# Editing a nanobody against a ribosome-associated protein

An exposed β-sheet poses a mixed chemical problem: backbone groups need hydrogen-bond partners, and nonpolar patches lie among charged side chains. The site here, on an HPF/RaiA family ribosome-associated protein from unclassified Betaproteobacteria, combined such strands with a neighbouring helix. All structures and outcomes were computed, not measured.

Target: MDRETLEGRIQLELAQLQARFPQVSACRSTLDEWQEDGNSRYALRLDIRWPQHQTLVSGDAKDNPLGALRAALEAAERQLQQEPGVKRGKP

Starting nanobody: QVQLQESGGGLVQAGGSLRLSCAASGNIHRIFVMGWYRQAPGKERELVASISSSGSTNYADSVKGRFTISRDNAKNTVYLQMNSLKPEDTAVYYCAALVLERGGAKTIGEGSYDYWGQGTQVTVSS

The predicted pose of the binder on its target:
């Protein structure tokens, strides 16, 4: 998967997250890549803004940046679902 | 583990400038946010400025327009440029780092930061 397609996939999934949590006002992402013990490691880091709050997420995976994306989205959803006062949008 | 080393504090006259530095070492790939807190005598420790790995910044209202936080990724160092200093800025300034574990999430709030420097005194005389 080329870089442009990966970035497009990330933005699509973040938009879907914002649709599920309409109080989210912004979500920025950064993909980090480094070598660890001879393997590629990926961290997709999310900076999620919602009224008076900032939620930070790290989704990590070995060898697969889409795995990092999936892990980050799952962690973000779990964290936001547990926050008092966060409303969910209609599916 | 992460170690934080502050420098750049001191005595300055009102209206002056100082630049604080905080160098990070150790397991730096897990640092998500670095920031500066300050504590004046008899007061609670308060956020001054923070910067995330994405480059997003936050500032206390009392320092907006006067202080600038920045990061040099090659040196793993965060800077706080403090301009137009006032006697009310007198405090011990602490560097702090927020670390996320694999698959982790945190909502920023009290007690979110995992590692702290020793603090550097800033004194602004009138």
């Amino acid at each position: 998967m080329d870089r442009e397609t990966l970035e497009g996939r990330i933005q699509l999934e973040l938009a879907q997250l914002q649709a599920r949590f309409p109080q989210v006002s912004a979500c920025r992402s950064t993909l980090d890549e480094w070598q660890e013990d001879g393997n590629s490691r990926y961290a997709l880091r999310l900076d999620i803004r919602w009224p008076q709050h900032q939620t930070l997420v790290s989704g990590d995976a070995k060898d697969n940046p889409l795995g990092a994306l999936r892990a980050a989205l799952e962690a973000a959803e779990r964290q936001l679902q547990q926050e008092p006062g966060v409303k969910r949008g209609k599916p | 583990q992460v170690q934080l080393q502050e420098s750049g504090g001191g005595l300055v006259q009102a209206g002056g400038s100082l630049r604080l530095s905080c160098a990070a070492s150790g397991n730096i790939h897990r640092i998500f946010v670095m920031g500066w807190y300050r504590q004046a005598p008899g007061k609670e420790r308060e956020l001054v400025a923070s910067i995330s790995s994405s480059g997003s910044t936050n500032y206390a209202d009392s320092v907006k327009g006067r202080f600038t936080i920045s990061r040099d990724n090659a040196k793993n160092t965060v800077y706080l440029q403090m301009n137009s200093l006032k006697p009310e800025d007198t405090a011990v300034y602490y560097c702090a780092a927020l670390v996320l574990e694999r698959g982790g999430a945190k909502t920023i709030g009290e007690g979110s930061y995992d590692y702290w420097g020793q603090g550097t005194q800033v004194t602004v005389s009138s």

Numbering is sequential along each chain, not by an antibody scheme. Each round edited the template, the best binder up to that point.

## Round 1: F32Y and G104Y

Swapping in F32Y and G104Y left a weaker predicted binder, with no reliable pose. In CDR1, Phe32 had rested against target Arg45, Leu56 and Val57, while CDR3's Gly104 had paired backbones with target Ser58. An added hydroxyl or a ring replacing glycine could have disturbed either fit. The template stayed.

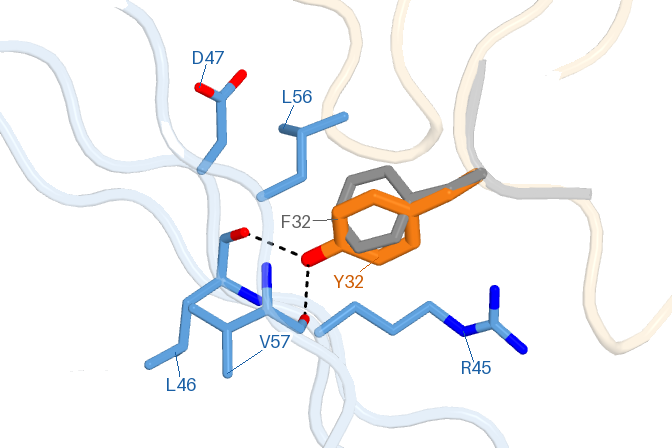
F32Y near target Arg45, Leu56 and Val57, with the old side chain gray, the new orange and target residues blue. Dashes in these pictures mark polar contacts in a single prediction; the description keeps to bonds found in a majority of the models.

## Round 2: R102H and G103Q

According to the prediction, R102H and G103Q made the binder about equally good at holding the target. In CDR3, His102 traded arginine's salt bridge to target Glu36 and unfavourable proximity to Arg41 for a backbone bond with Asp60. Gln103 gave up target Ser58 but hydrogen-bonded to Ala71 and Glu74. Gains and losses apparently balanced, and neither edit was kept.

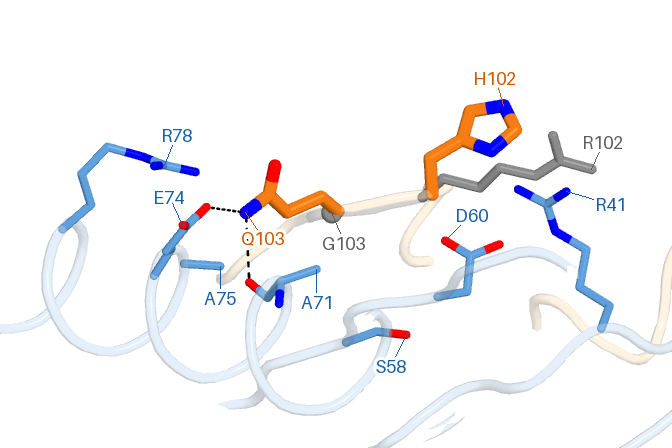
R102H and G103Q near target Ser58, Asp60, Ala71 and Glu74.

## Round 3: S54V and K106L

The S54V and K106L variant was predicted to associate about as readily as the template. In CDR2, Val54 replaced a backbone hydrogen bond to target Arg28 with contact across Arg28, Ser29, Thr30, Arg45 and Asp47. CDR3's Leu106 retained the backbone pairing with target Leu56. Binder Ser56 and Thr107 lost hydrogen bonds, perhaps offsetting the packing. The template stayed.

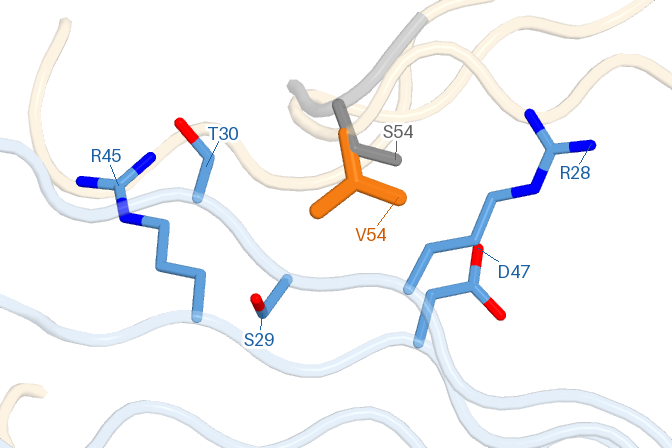
S54V near target Arg28, Ser29, Thr30, Arg45 and Asp47.

## Round 4: S54G and T107L

With S54G and T107L, predicted target engagement was reduced, and the pose became uncertain. CDR3's Thr107 had hydrogen-bonded to target Thr55, Gln79 and Glu83, which leucine's side chain cannot do. Glycine at 54 may also have loosened CDR2. Both edits were dropped.

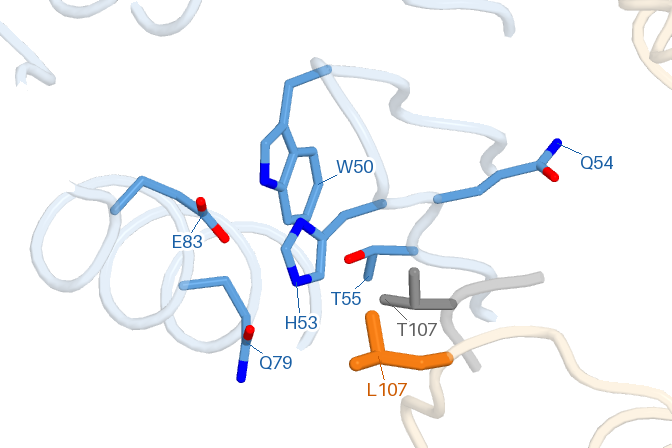
T107L near target His53, Thr55, Gln79 and Glu83.

## Round 5: S53T and I108P

The modelled interaction benefited from S53T and I108P, and this variant became the template. CDR2's position 53 still only grazed the target. Pro108, lacking an amide hydrogen, lost isoleucine's backbone bond to target Gln54 but still lay against Gln54 and Leu56. Binder Arg30 gained a salt bridge to target Glu36, though near Arg41, while Thr107 lost its bond to target Thr55. Proline may have stiffened CDR3, but neither edit was tested alone.

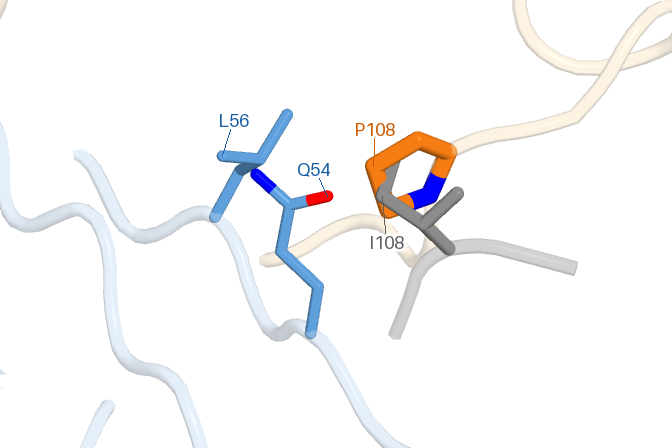
I108P beside target Gln54 and Leu56.

## Round 6: A105S and K106R

The bottom line on A105S and K106R was much poorer predicted binding, without a trustworthy pose. In CDR3, Ala105 had touched target Gln79 and Lys106 had paired backbones with target Leu56. Those contacts did not explain so large a loss from conservative edits. Neither was kept.

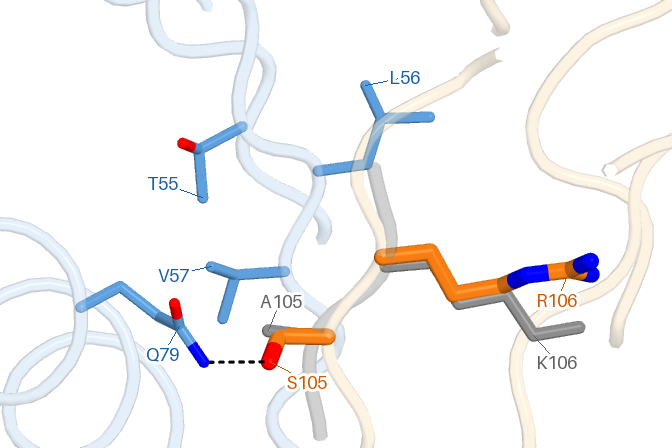
A105S and K106R near target Thr55, Leu56, Val57 and Gln79.

## Round 7: S54I and V99I

Swapping in S54I and V99I gave a stronger predicted binder and a new template. Serine had reached only target Arg28, whereas Ile54 spread over Arg28, Ser29, Thr30, Arg45, Leu46 and Asp47. Binder Ser52 lost its bond to target Asp47, and CDR3's position 99 made no lasting contact before or after. Nonpolar packing against the sheet was a plausible cause, though an indirect effect of Ile99 remained possible.

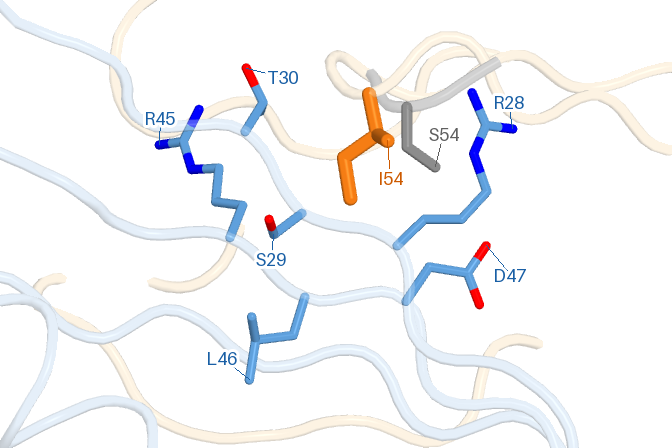
S54I near target Arg28, Ser29, Thr30, Arg45, Leu46 and Asp47.

## Round 8: I31L and I54R

According to the prediction, I31L and I54R made the binder far worse at holding the target, and no dependable pose emerged. CDR1's Ile31 had made a backbone hydrogen bond to target Arg45. Arginine at 54 would bring positive charge to isoleucine's patch beside target Arg28 and Arg45, so repulsion may have contributed. The template stayed.

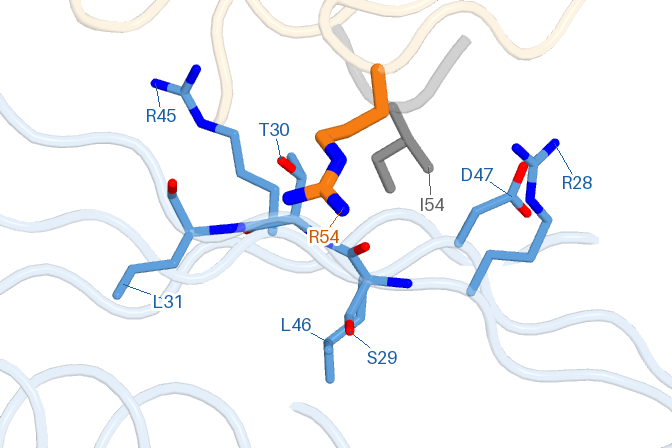
I54R, laid onto the template's pose, near target Arg28, Arg45 and Asp47.

## Round 9: S52T and K106N

The S52T and K106N variant was predicted to associate more readily, and it became the template. Asn106 exchanged backbone pairing with target Leu56 for hydrogen bonds to Thr55 and the backbone of Gln79, its short amide linking strand and helix. CDR2's Thr52 brushed the target, where serine had made no stable contact. The pose also shifted: binder Leu100 and Glu101 gained backbone bonds to target Ser58, while Ile31 lost its bond to target Arg45. The gain may reflect this whole rearrangement.

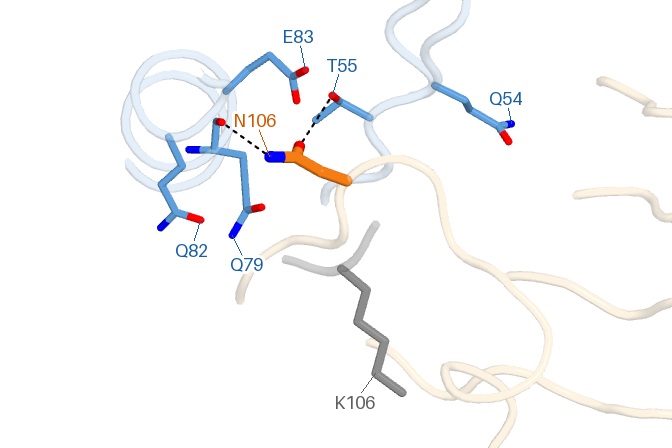
K106N, with the old binder laid onto the new pose, near target Thr55 and Gln79.

## Round 10: I31L and N58K

With I31L and N58K, predicted engagement fell sharply. Leu31 restored the backbone bond to target Arg45, but CDR2's Lys58 lost asparagine's hydrogen bonds to target Arg49 and Gln54. Lysine cannot accept a hydrogen bond from arginine and shares its charge. Still, I31L had featured in another large loss, so blame was unresolved. Neither edit was kept.

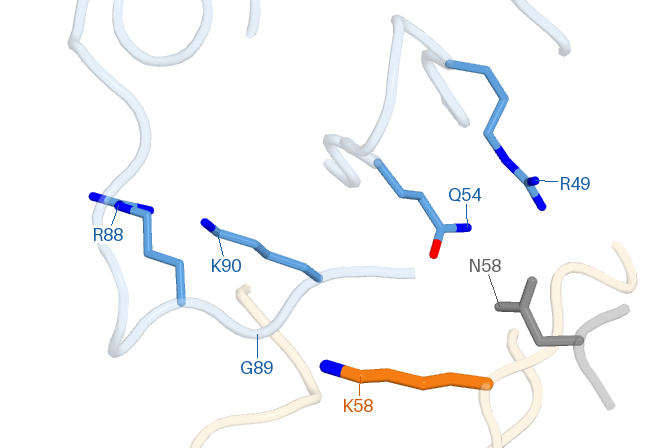
N58K near target Arg49 and Gln54.

## Round 11: R102A and G103L

The modelled interaction suffered badly with R102A and G103L, leaving no credible pose. By now, binder Arg102 formed a salt bridge and a hydrogen bond with target Asp60, and Gly103 paired backbones with target Ser58. Alanine removed the charge, and leucine may have crowded the loop. The template stayed.

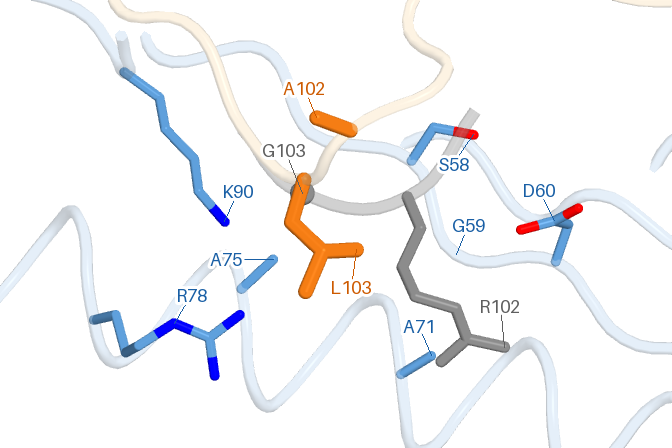
R102A and G103L near target Ser58, Gly59 and Asp60.

## Round 12: R102S and A105V

For R102S and A105V, the bottom line was much poorer predicted binding. Ser102 still hydrogen-bonded to the backbone of target Asp60 but could not form the salt bridge. Val105 touched target Gln79 instead of pairing backbones with Leu56. Binder His29, Asn58 and Glu101 also lost hydrogen bonds, and new contacts from Arg30 evidently did not compensate. Both edits were dropped.

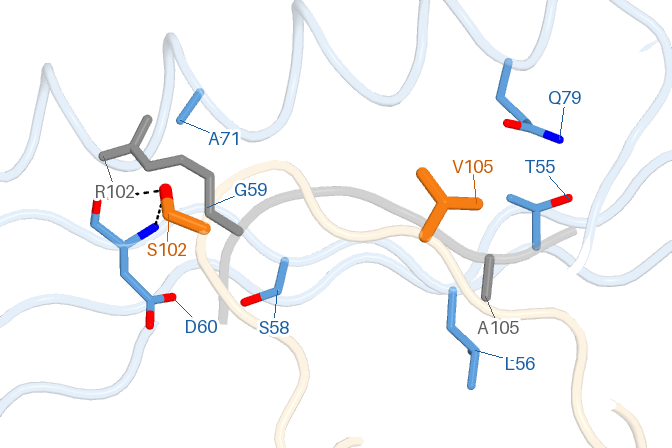
R102S and A105V near target Leu56, Asp60 and Gln79.

## Round 13: H29Q and R30T

Swapping in H29Q and R30T left a far weaker predicted binder whose placement was uncertain. In CDR1, His29 had leaned on target Trp34 and Arg30 had formed a salt bridge with target Glu36. Losing the ring, the charge or both may have unseated the loop. The template stayed.

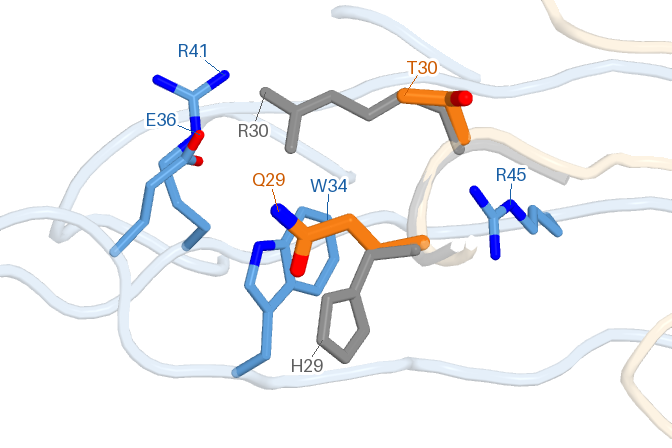
H29Q and R30T, laid onto the template's pose, near target Trp34 and Glu36.

## Round 14: E101G and N106R

According to the prediction, E101G and N106R made the binder much worse at holding the target. Gly101 removed an acid near target Asp60 but lost the backbone bond to Ser58. Arg106 paired backbones with target Leu56, as lysine once had, abandoning Thr55 and Gln79. Binder Asn58, Gly104 and Ala105 lost bonds too, suggesting that the shifted arrangement had partly reverted. Neither edit was kept.

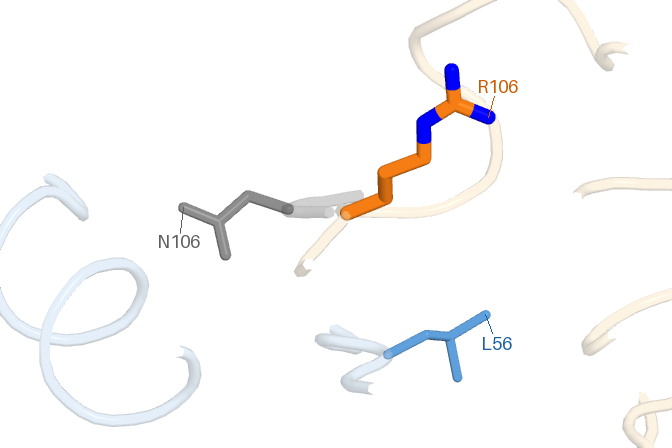
N106R, with the old binder laid onto the new pose, beside target Leu56.

## Round 15: E101Y and G103R

The E101Y and G103R variant was predicted to associate far less readily. Tyr101 hydrogen-bonded to target Asp60 in place of Ser58, and Arg103 kept glycine's backbone pairing. These local changes hardly explained the drop, although binder Asn58 and Gly104 lost their bonds to target Arg49 and Gln79, respectively. The template stayed.

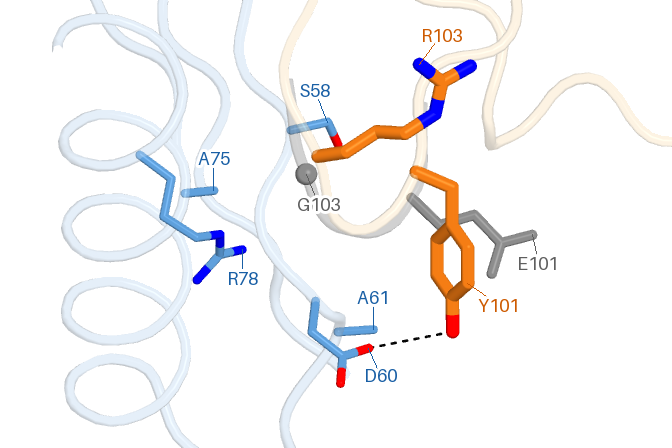
E101Y and G103R near target Ser58, Asp60 and Arg78.

## Round 16: R30V and R102N

With R30V and R102N, predicted engagement was greatly reduced, and no pose was convincing. The two binder arginines had formed salt bridges with target Glu36 and Asp60, respectively. Neutral replacements could make neither, a likely reason for the loss. Both edits were dropped.

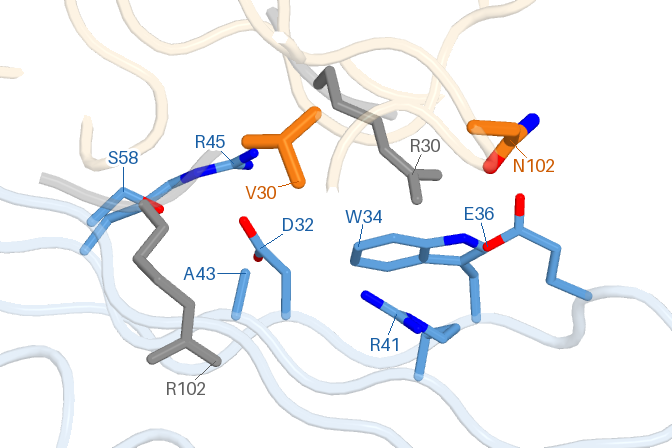
R30V and R102N, laid onto the template's pose, near target Trp34, Glu36 and Arg41.

## What this target wants from a binder

The best design came from round 9 and carried S52T, S53T, S54I, V99I, K106N and I108P. Its interface was confidently modelled, and its predicted binding was far better than the starting nanobody's.

Final design: QVQLQESGGGLVQAGGSLRLSCAASGNIHRIFVMGWYRQAPGKERELVASITTIGSTNYADSVKGRFTISRDNAKNTVYLQMNSLKPEDTAVYYCAALILERGGANTPGEGSYDYWGQGTQVTVSS

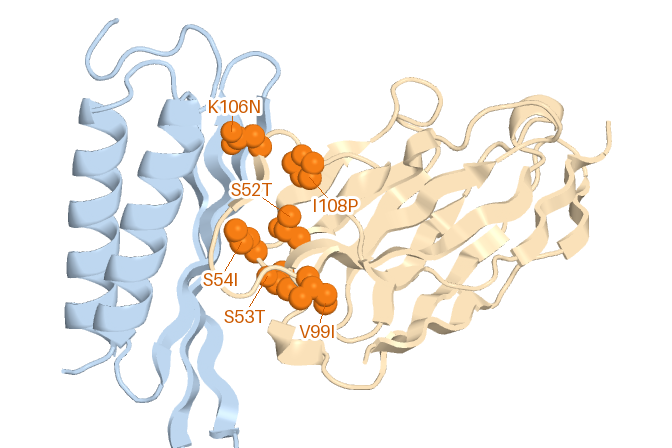
The final complex, with the target pale blue, the binder pale orange and side chains that differ from the start as orange spheres.

The predictions favored a CDR3 whose backbone bonded to target Gln54, Leu56 and Ser58, with small residues at binder positions 103 to 105 and a short amide at 106 reaching target Thr55 and Gln79. Binder Phe32, Leu100 and Pro108 covered target Leu56, and a branched nonpolar residue at 54 suited the sheet around target Thr30. Around these, the favored design placed binder His29 against target Trp34, Asn58 by target Arg49, and Arg30 and Arg102 opposite target Glu36 and Asp60.

The predictions disfavored positive charge at binder positions 54 and 58, arginine at 106 and, in the final pose, bulk at 103 or loss of either salt-bridging arginine. Because edits came in pairs, these single-position preferences remain inferences.